The surface in play on limonene-1,2-epoxide hydrolase is a helical stretch flanked by loops. It mixes aromatic and other nonpolar side chains with small polar residues and several glutamates.

Target sequence: MSVVRQNAVPQNDLEKLSLEFFDAWSRSDVEELLAYFAPDAVYHNVPLEPLKGTGEIQTFLEGYFSAVHLEIVTPLLATVGSTVLSERIDILTVAGRPPFDLPVAGVMTFNDSGAISEWRDYFDLGAAERGTGMIF

Starting 82-residue minibinder: MDEERVEELLRKLSEMSERAEGRYAPYVERLRRMDPRDYLPVLRALYRDALARGDGYATFYVAAAIVTLESLLREERERRRR

Predicted complex (target, then binder):
Amino acid sequence: MSVVRQNAVPQNDLEKLSLEFFDAWSRSDVEELLAYFAPDAVYHNVPLEPLKGTGEIQTFLEGYFSAVHLEIVTPLLATVGSTVLSERIDILTVAGRPPFDLPVAGVMTFNDSGAISEWRDYFDLGAAERGTGMIF
Amino acid sequence: MDEERVEELLRKLSEMSERAEGRYAPYVERLRRMDPRDYLPVLRALYRDALARGDGYATFYVAAAIVTLESLLREERERRRR
């Protein structure tokens, strides 16, 4: 089932920053993405192991972009304090398969410097594996 | 160390190796005979090999294995502090 493929209009600076960060994933540039994270950030794809610190995040991103291209559409954003909530369509493309739309809900917290300190993504791991043919 | 998560790590690497028609099987066989606490240098060697070959699927799975192992080692250190 397709959903509307249109980003929300950001309502504040953190939502704007979130959309910029999500857009950056389509460039598959590890250094660009790492610059958004605090050095001690925790990035947690909730069905999987949490990544603690930019070293682990770097290893993950290098591996991820070796196999997957990601485009992100974010139809819904909301903000509570320094935390941005998102409802997204993560469009995953793996060689030899059509693009797969993965619905994702995200919770992303920024520190006082505007860097990502914590990011949790909630999604159906089984659906992602069936749609991409990958085993995460 | 959590034996179940170590076995899952090895299972995923075995599946990755099978998709590569056994190219990386020697690494997986070596890991199975080792203490998981010593895996990291072997996993890094495997990562470099896959990367040098341009093998994107293998690189992905080995990166995931490295991250899993780092998490296991961190948890082990935390248990020792208690």
């Amino acid at each position: 089932m397709s959903v509307v493929r249109q980003n929300a209009v950001p309502q504040n600076d953190l939502e704007k920053l979130s959309l910029e960060f999500f857009d950056a994933w389509s460039r598959s540039d590890v250094e660009e993405l790492l610059a958004y994270f605090a050095p001690d950030a925790v990035y947690h794809n909730v069905p999987l192991e949490p990544l603690k610190g930019t070293g682990e995040i770097q290893t993950f991103l290098e591996g991820y972009f070796s196999a997957v291209h990601l485009e992100i559409v974010t139809p819904l954003l909301a903000t509570v304090g320094s935390t941005v909530l998102s409802e997204r369509i993560d469009i995953l493309t793996v060689a030899g398969r059509p693009p797969f739309d993965l619905p994702v809900a995200g919770v992303m917290t920024f520190n006082d410097s505007g860097a990502i300190s914590e990011w949790r993504d909630y999604f159906d791991l089984g659906a992602a594996e069936r749609g991409t043919g990958m085993i995460f | 160390m959590d034996e179940e998560r170590v076995e899952e790590l090895l299972r995923k690497l075995s599946e990755m190796s099978e998709r590569a028609e056994g190219r990386y099987a020697p690494y997986v066989e070596r890991l199975r005979r080792m203490d998981p606490r010593d895996y990291l240098p072997v996993l890094r060697a495997l990562y470099r090999d896959a990367l040098a070959r341009g093998d994107g699927y293998a690189t992905f799975y080995v990166a995931a294995a490295i991250v899993t192992l780092e998490s296991l080692l961190r948890e082990e250190r935390e248990r020792r502090r208690r």

All structures and binding outcomes here are computed predictions, and none has been measured. Each variant mutates the baseline, the best binder so far, and its mutations carry forward only if it ranks higher.

## Variant 1: position 56

What happens when Gly56 changes to Ser in the binder's fourth helix?

Prediction: The variant ranks lower. Neither it nor the starting design docks convincingly, so contacts cannot say why.

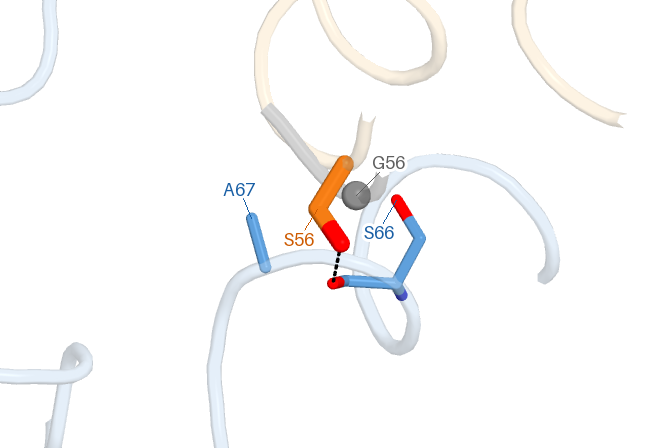
Gly56 to Ser with target Ser66 and Ala67, showing the old side chain in gray, the new in orange and target residues in blue. Throughout, dashed lines are the polar contacts of just the one model drawn; the discussion ignores those that don't recur across predictions.

## Variant 2: position 61

How does Tyr61 to His fare in the same helix?

Prediction: It scores below the baseline. The ring becomes smaller and more polar, but the binder's placement remains uncertain.

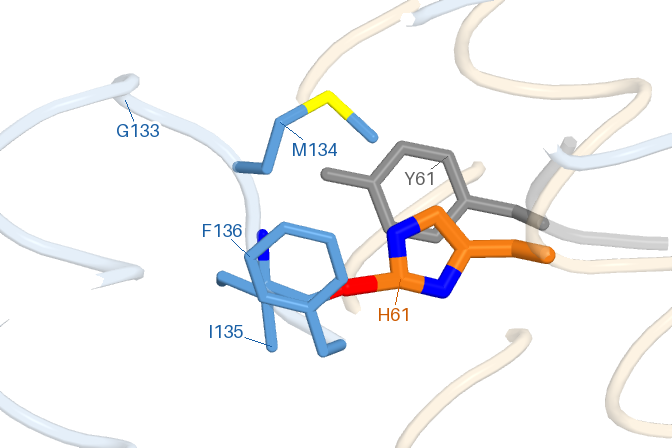
Tyr61 to His, with target Gly133 through Phe136.

## Variant 3: positions 56, 67 and 68

What about combining Gly56 to Ser, Val67 to Ile and Thr68 to Arg?

Prediction: This combination ranks worse. All three enlarge fourth-helix residues, with no trustworthy interface to interpret.

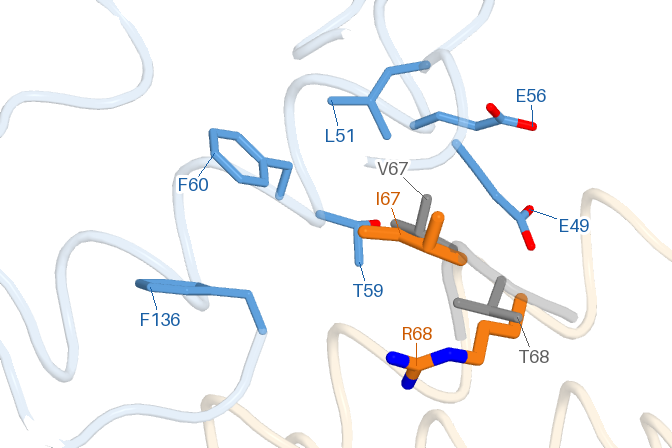
Val67 to Ile and Thr68 to Arg, with target Glu49, Leu51 and Thr59.

## Variant 4: positions 5 and 61

Does Arg5 to Tyr in the first helix, paired with Tyr61 to Met, help?

Prediction: Predicted affinity decreases. The docking is too uncertain to implicate either mutation.

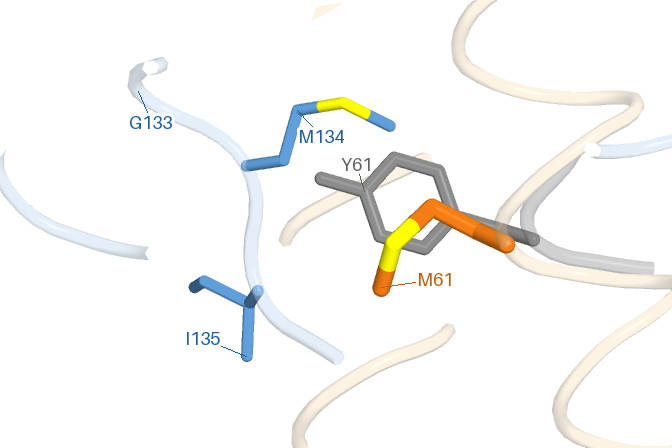
Tyr61 to Met, with target Gly133, Met134 and Ile135.

## Variant 5: position 70

What does Glu70 to Arg, a charge reversal in the fourth helix, do?

Prediction: It ranks lower, again without a reliable arrangement to explain it.

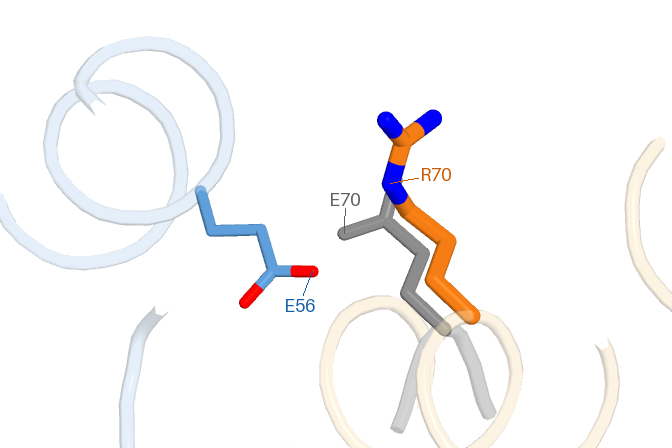
Glu70 to Arg, with target Glu56.

## Variant 6: position 64

How does Ala64 to Met fare in the fourth helix?

Prediction: It ranks far higher and becomes the baseline. The binder now adopts a credible pose, with Met64 against target Phe60. The long, flexible side chain probably reaches a nonpolar surface that alanine cannot.

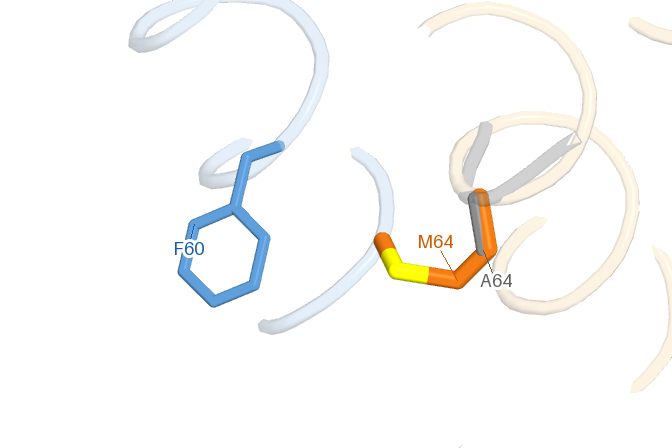
Ala64 to Met, with target Phe60.

## Variant 7: positions 61 and 71

What follows from Tyr61 to Phe plus Ser71 to Asn?

Prediction: Predicted affinity decreases sharply. Phe61 still rests on target Ile135, but lacks the hydroxyl for tyrosine's hydrogen bond to that backbone. Further along the helix, position 71 switches its hydrogen bond from target Glu49 to the Pro50 backbone. Packing against target Ala67 and Thr59 also suffers. Either mutation could be responsible.

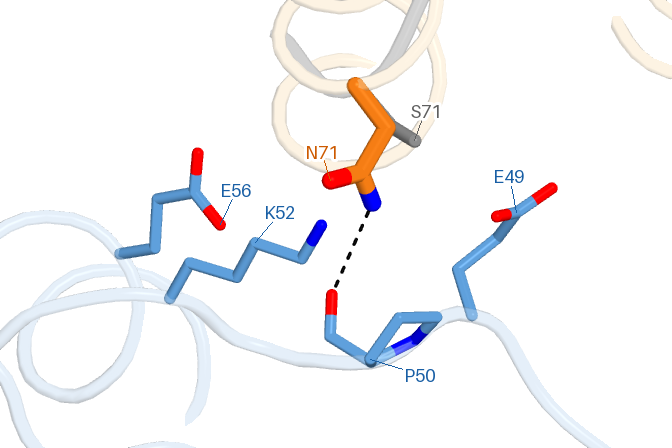
Ser71 to Asn, with target Glu49 and Pro50.

## Variant 8: position 63

Does Ala63 to Ser suit the fourth helix?

Prediction: It scores below the baseline. Both side chains meet target Thr59, but binder Glu70 loses its packing with target Glu56, and binder Ser71 its hydrogen bond to target Glu49. The added hydroxyl may nudge the helix out of position.

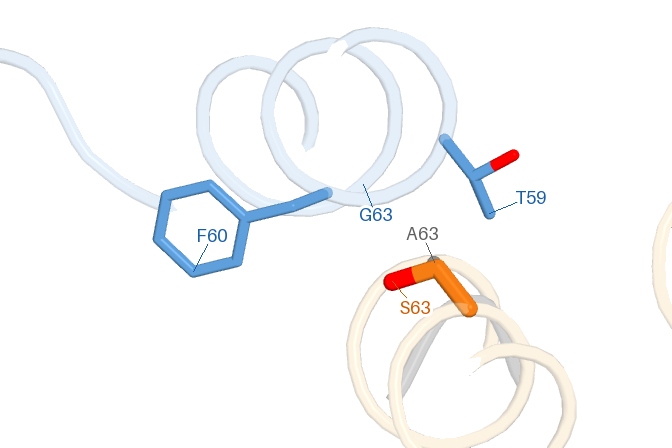
Ala63 to Ser, with target Thr59, Phe60 and Gly63.

## Variant 9: positions 15 and 59

What about Glu15 to Lys in the first helix with Thr59 to Val in the fourth?

Prediction: Predicted affinity increases, and both mutations join the baseline. Position 15 still grazes target Ile135 and position 59 still sits against target Ser66, so contacts do not explain the gain. Lysine might suit the acidic target, or valine might be easier to bury than threonine.

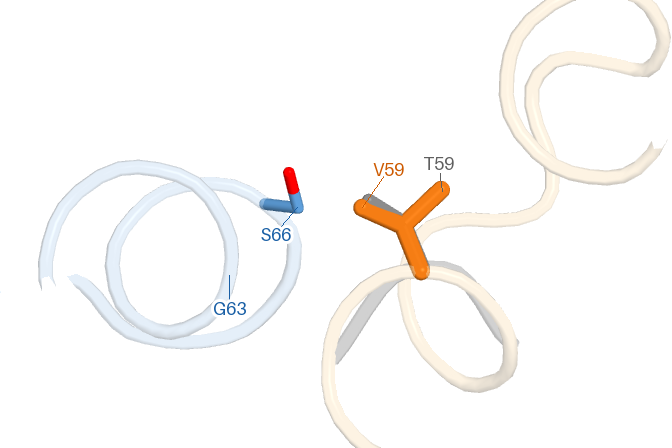
Binder Thr59 to Val, with target Gly63 and Ser66.

## Variant 10: positions 12, 19 and 60

How do Lys12 to Arg and Arg19 to Lys in the first helix combine with Phe60 to Tyr in the fourth?

Prediction: The variant ranks far worse. Binder Phe60 nestles among target Gly63, Tyr64, Ala67, Met134 and Phe136, and tyrosine loses the Ala67 contact. Arg12 gains hydrogen bonds to the target backbone at Ile135 and Phe136, and Lys19 brushes target Gly133, but packing elsewhere against target Met134, Glu56 and Lys52 is lost. The hydroxyl may fit poorly, though its effect is not isolated.

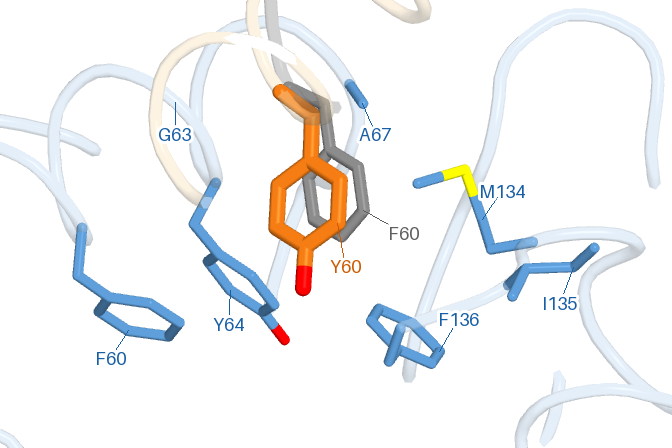
Binder Phe60 to Tyr, with target Tyr64, Ala67, Met134 and Phe136.

## Variant 11: position 47

What does Tyr47 to Ser do in the third helix?

Prediction: It scores far below the baseline. Tyr47 hydrogen-bonds to target Glu62, which serine seems too short to reach. Binder Tyr61 and Ala63 also lose their packing against target Met134 and Thr59, respectively.

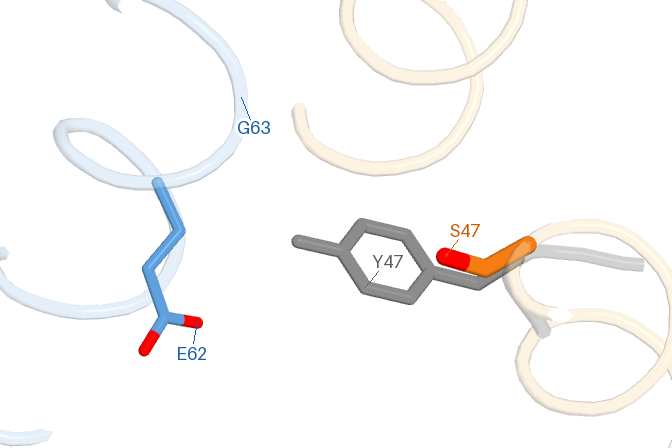
Tyr47 to Ser, with target Glu62 and Gly63.

## Variant 12: position 60

How does binder Phe60 to Gln fare?

Prediction: The variant is predicted to bind much worse. Glutamine retains target Gly63, Ala67 and Met134 but loses the aromatic Tyr64 and Phe136, while binder Tyr61 slips off target Met134. A polar amide is apparently a poor substitute for a ring among rings.

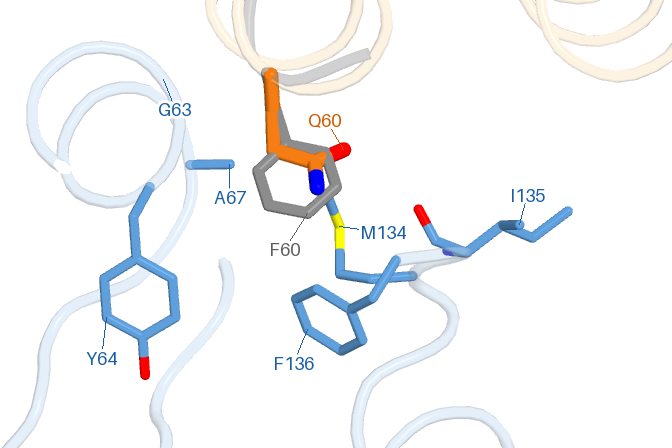
Binder Phe60 to Gln, with target Tyr64, Met134 and Phe136.

## Variant 13: positions 61 and 70

What happens with Tyr61 to Val and Glu70 to Phe together?

Prediction: The pair ranks lower. Tyrosine's packing against target Met134 and Ile135 and its backbone hydrogen bond give way to a glancing contact with target Phe136. Position 70 leaves target Glu56 for Leu125. The binder docks differently, which obscures each mutation's role.

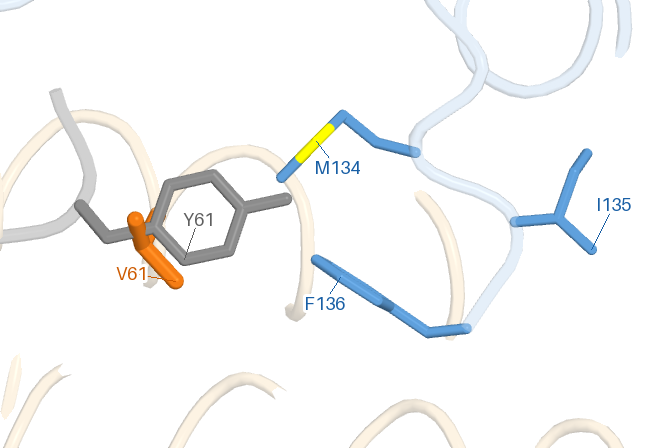
Tyr61 to Val, with target Met134, Ile135 and Phe136.

## Variant 14: positions 47, 60 and 67

What comes of Tyr47 to Phe, Phe60 to Asn and Val67 to Gln?

Prediction: Predicted affinity decreases steeply. Phe47 cannot hydrogen-bond to target Glu62, and Asn60 loses target Tyr64, Ala67 and Phe136. Gln67 trades target Thr59 for Glu49, bonding to its backbone. Binder Met64 gains target Phe136, but binder Tyr61 loosens its hold on that loop. Lost nonpolar packing plausibly outweighs the gains.

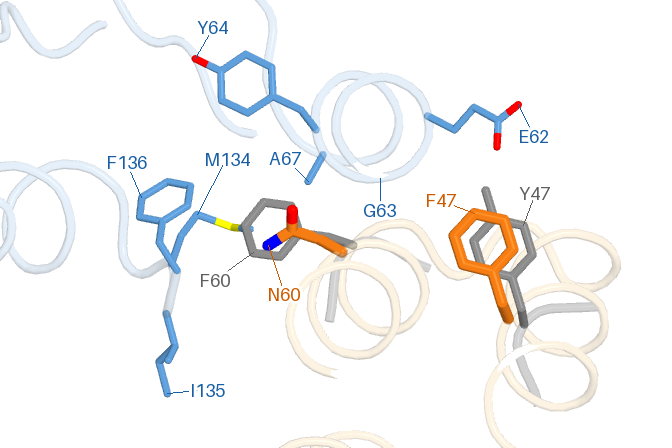
Binder Phe60 to Asn and Tyr47 to Phe, with target Glu62, Tyr64 and Phe136.

## Variant 15: positions 5 and 67

Does Arg5 to Lys with Val67 to His help?

Prediction: The variant ranks far lower. Position 5 keeps its salt bridge to target Glu49. His67 keeps target Leu51 and adds Pro50 and a hydrogen bond to the Glu49 backbone, but binder positions 63, 66 and 67 all lose target Thr59. The bulkier ring may lever the helices apart.

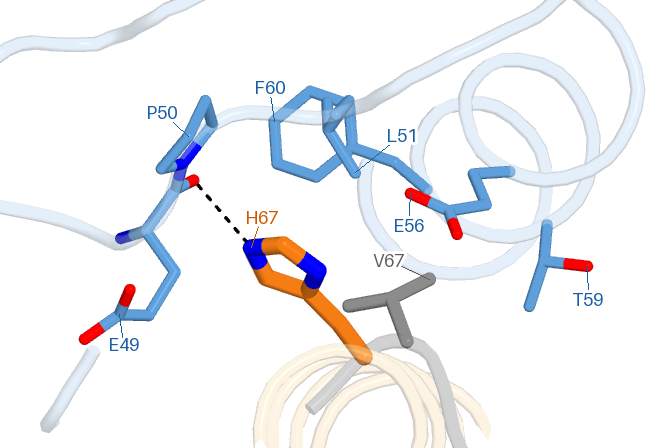
Val67 to His, with target Glu49, Pro50, Leu51 and Thr59.

## Variant 16: positions 12 and 57

How about Lys12 to Arg alongside Tyr57 to Phe?

Prediction: It ranks worse. Arg12 only skims target Ile135 and Phe136, and Phe57, in the fourth helix, preserves the contact with target Met134. Binder Tyr61 loses its own contact with that methionine, but the cause is unclear.

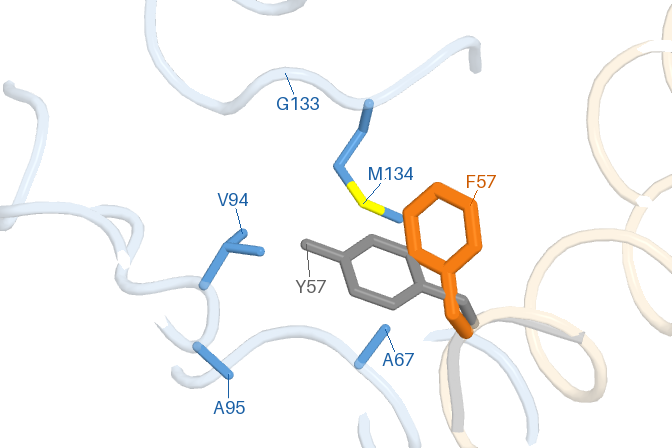
Tyr57 to Phe, with target Ala67, Gly133 and Met134.

## Variant 17: positions 56, 61 and 70

What happens with Gly56 to Ser, Tyr61 to Val and Glu70 to Phe together?

Prediction: The variant scores above the baseline, and all three are kept. Where glycine made only faint contact, Ser56 hydrogen-bonds with target Ser66 and leans on Ala67. Phe70 lies against target Glu56 and Thr59, removing a close pairing of negative charges, while Val61 just brushes target Ile135.

Binder Tyr57, Phe60 and Met64 gain target Ile135, Val68 and Phe136, respectively. In exchange, binder Tyr47, Phe60 and Ala63 lose target Glu62, Gly63 and Thr59.

Only Ser56 separates this design from variant 13, suggesting that it holds the binder in a pose that suits the other mutations. It ranks lower in the starting design, so it seems to need the right surroundings.

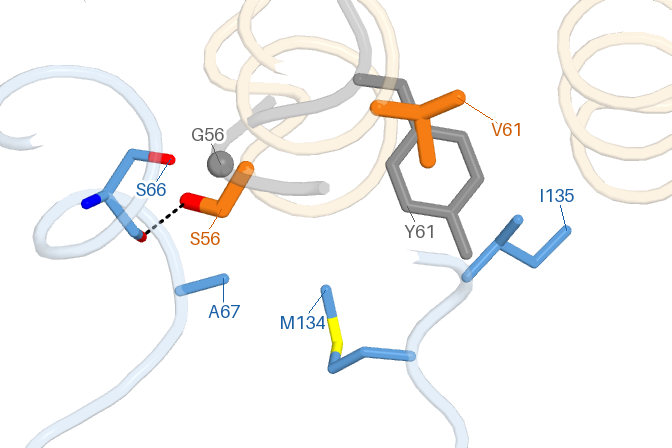
Gly56 to Ser and Tyr61 to Val, with target Ser66, Ala67, Met134 and Ile135.

## What this target wants

Variant 17 is the overall best, ranking far above the start with a confidently predicted interface.

Final sequence: MDEERVEELLRKLSKMSERAEGRYAPYVERLRRMDPRDYLPVLRALYRDALARGDSYAVFVVAMAIVTLFSLLREERERRRR

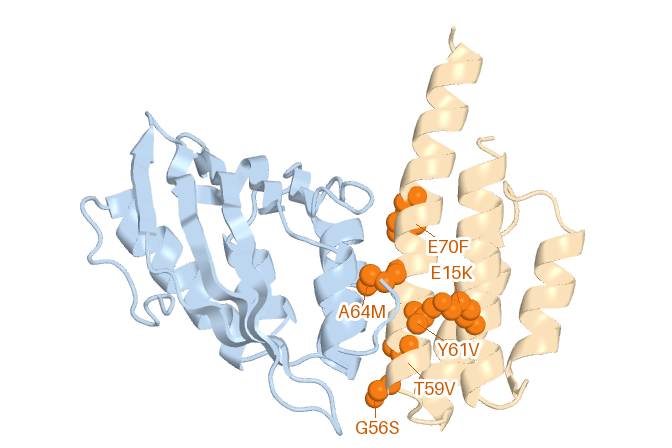
The final complex, with the target pale blue, the binder pale orange and side chains that differ from the start as orange spheres.

The predictions favor a nonpolar face on the binder's fourth helix: a long methionine at 64 reaching target Phe60, phenylalanine at 60 among target Tyr64, Met134 and Phe136, and a compact valine at 67 against target Leu51 and Thr59. Met64 has the clearest evidence as a single improvement.

Polar contacts frame that face. Binder Ser56 bonds to target Ser66, binder Arg5 and Ser71 engage target Glu49, and binder Arg74 forms a salt bridge with target Glu56. Val61 and Phe70 are favored in the company of Ser56, and Lys15 and Val59 as a pair.

The predictions disfavor glutamine at binder position 60 and serine at 47 or 63. Other polar replacements at 60 and 67 also fare poorly, though only tested in combinations. New hydrogen bonds do not reliably make up for disturbed packing at the center of this interface.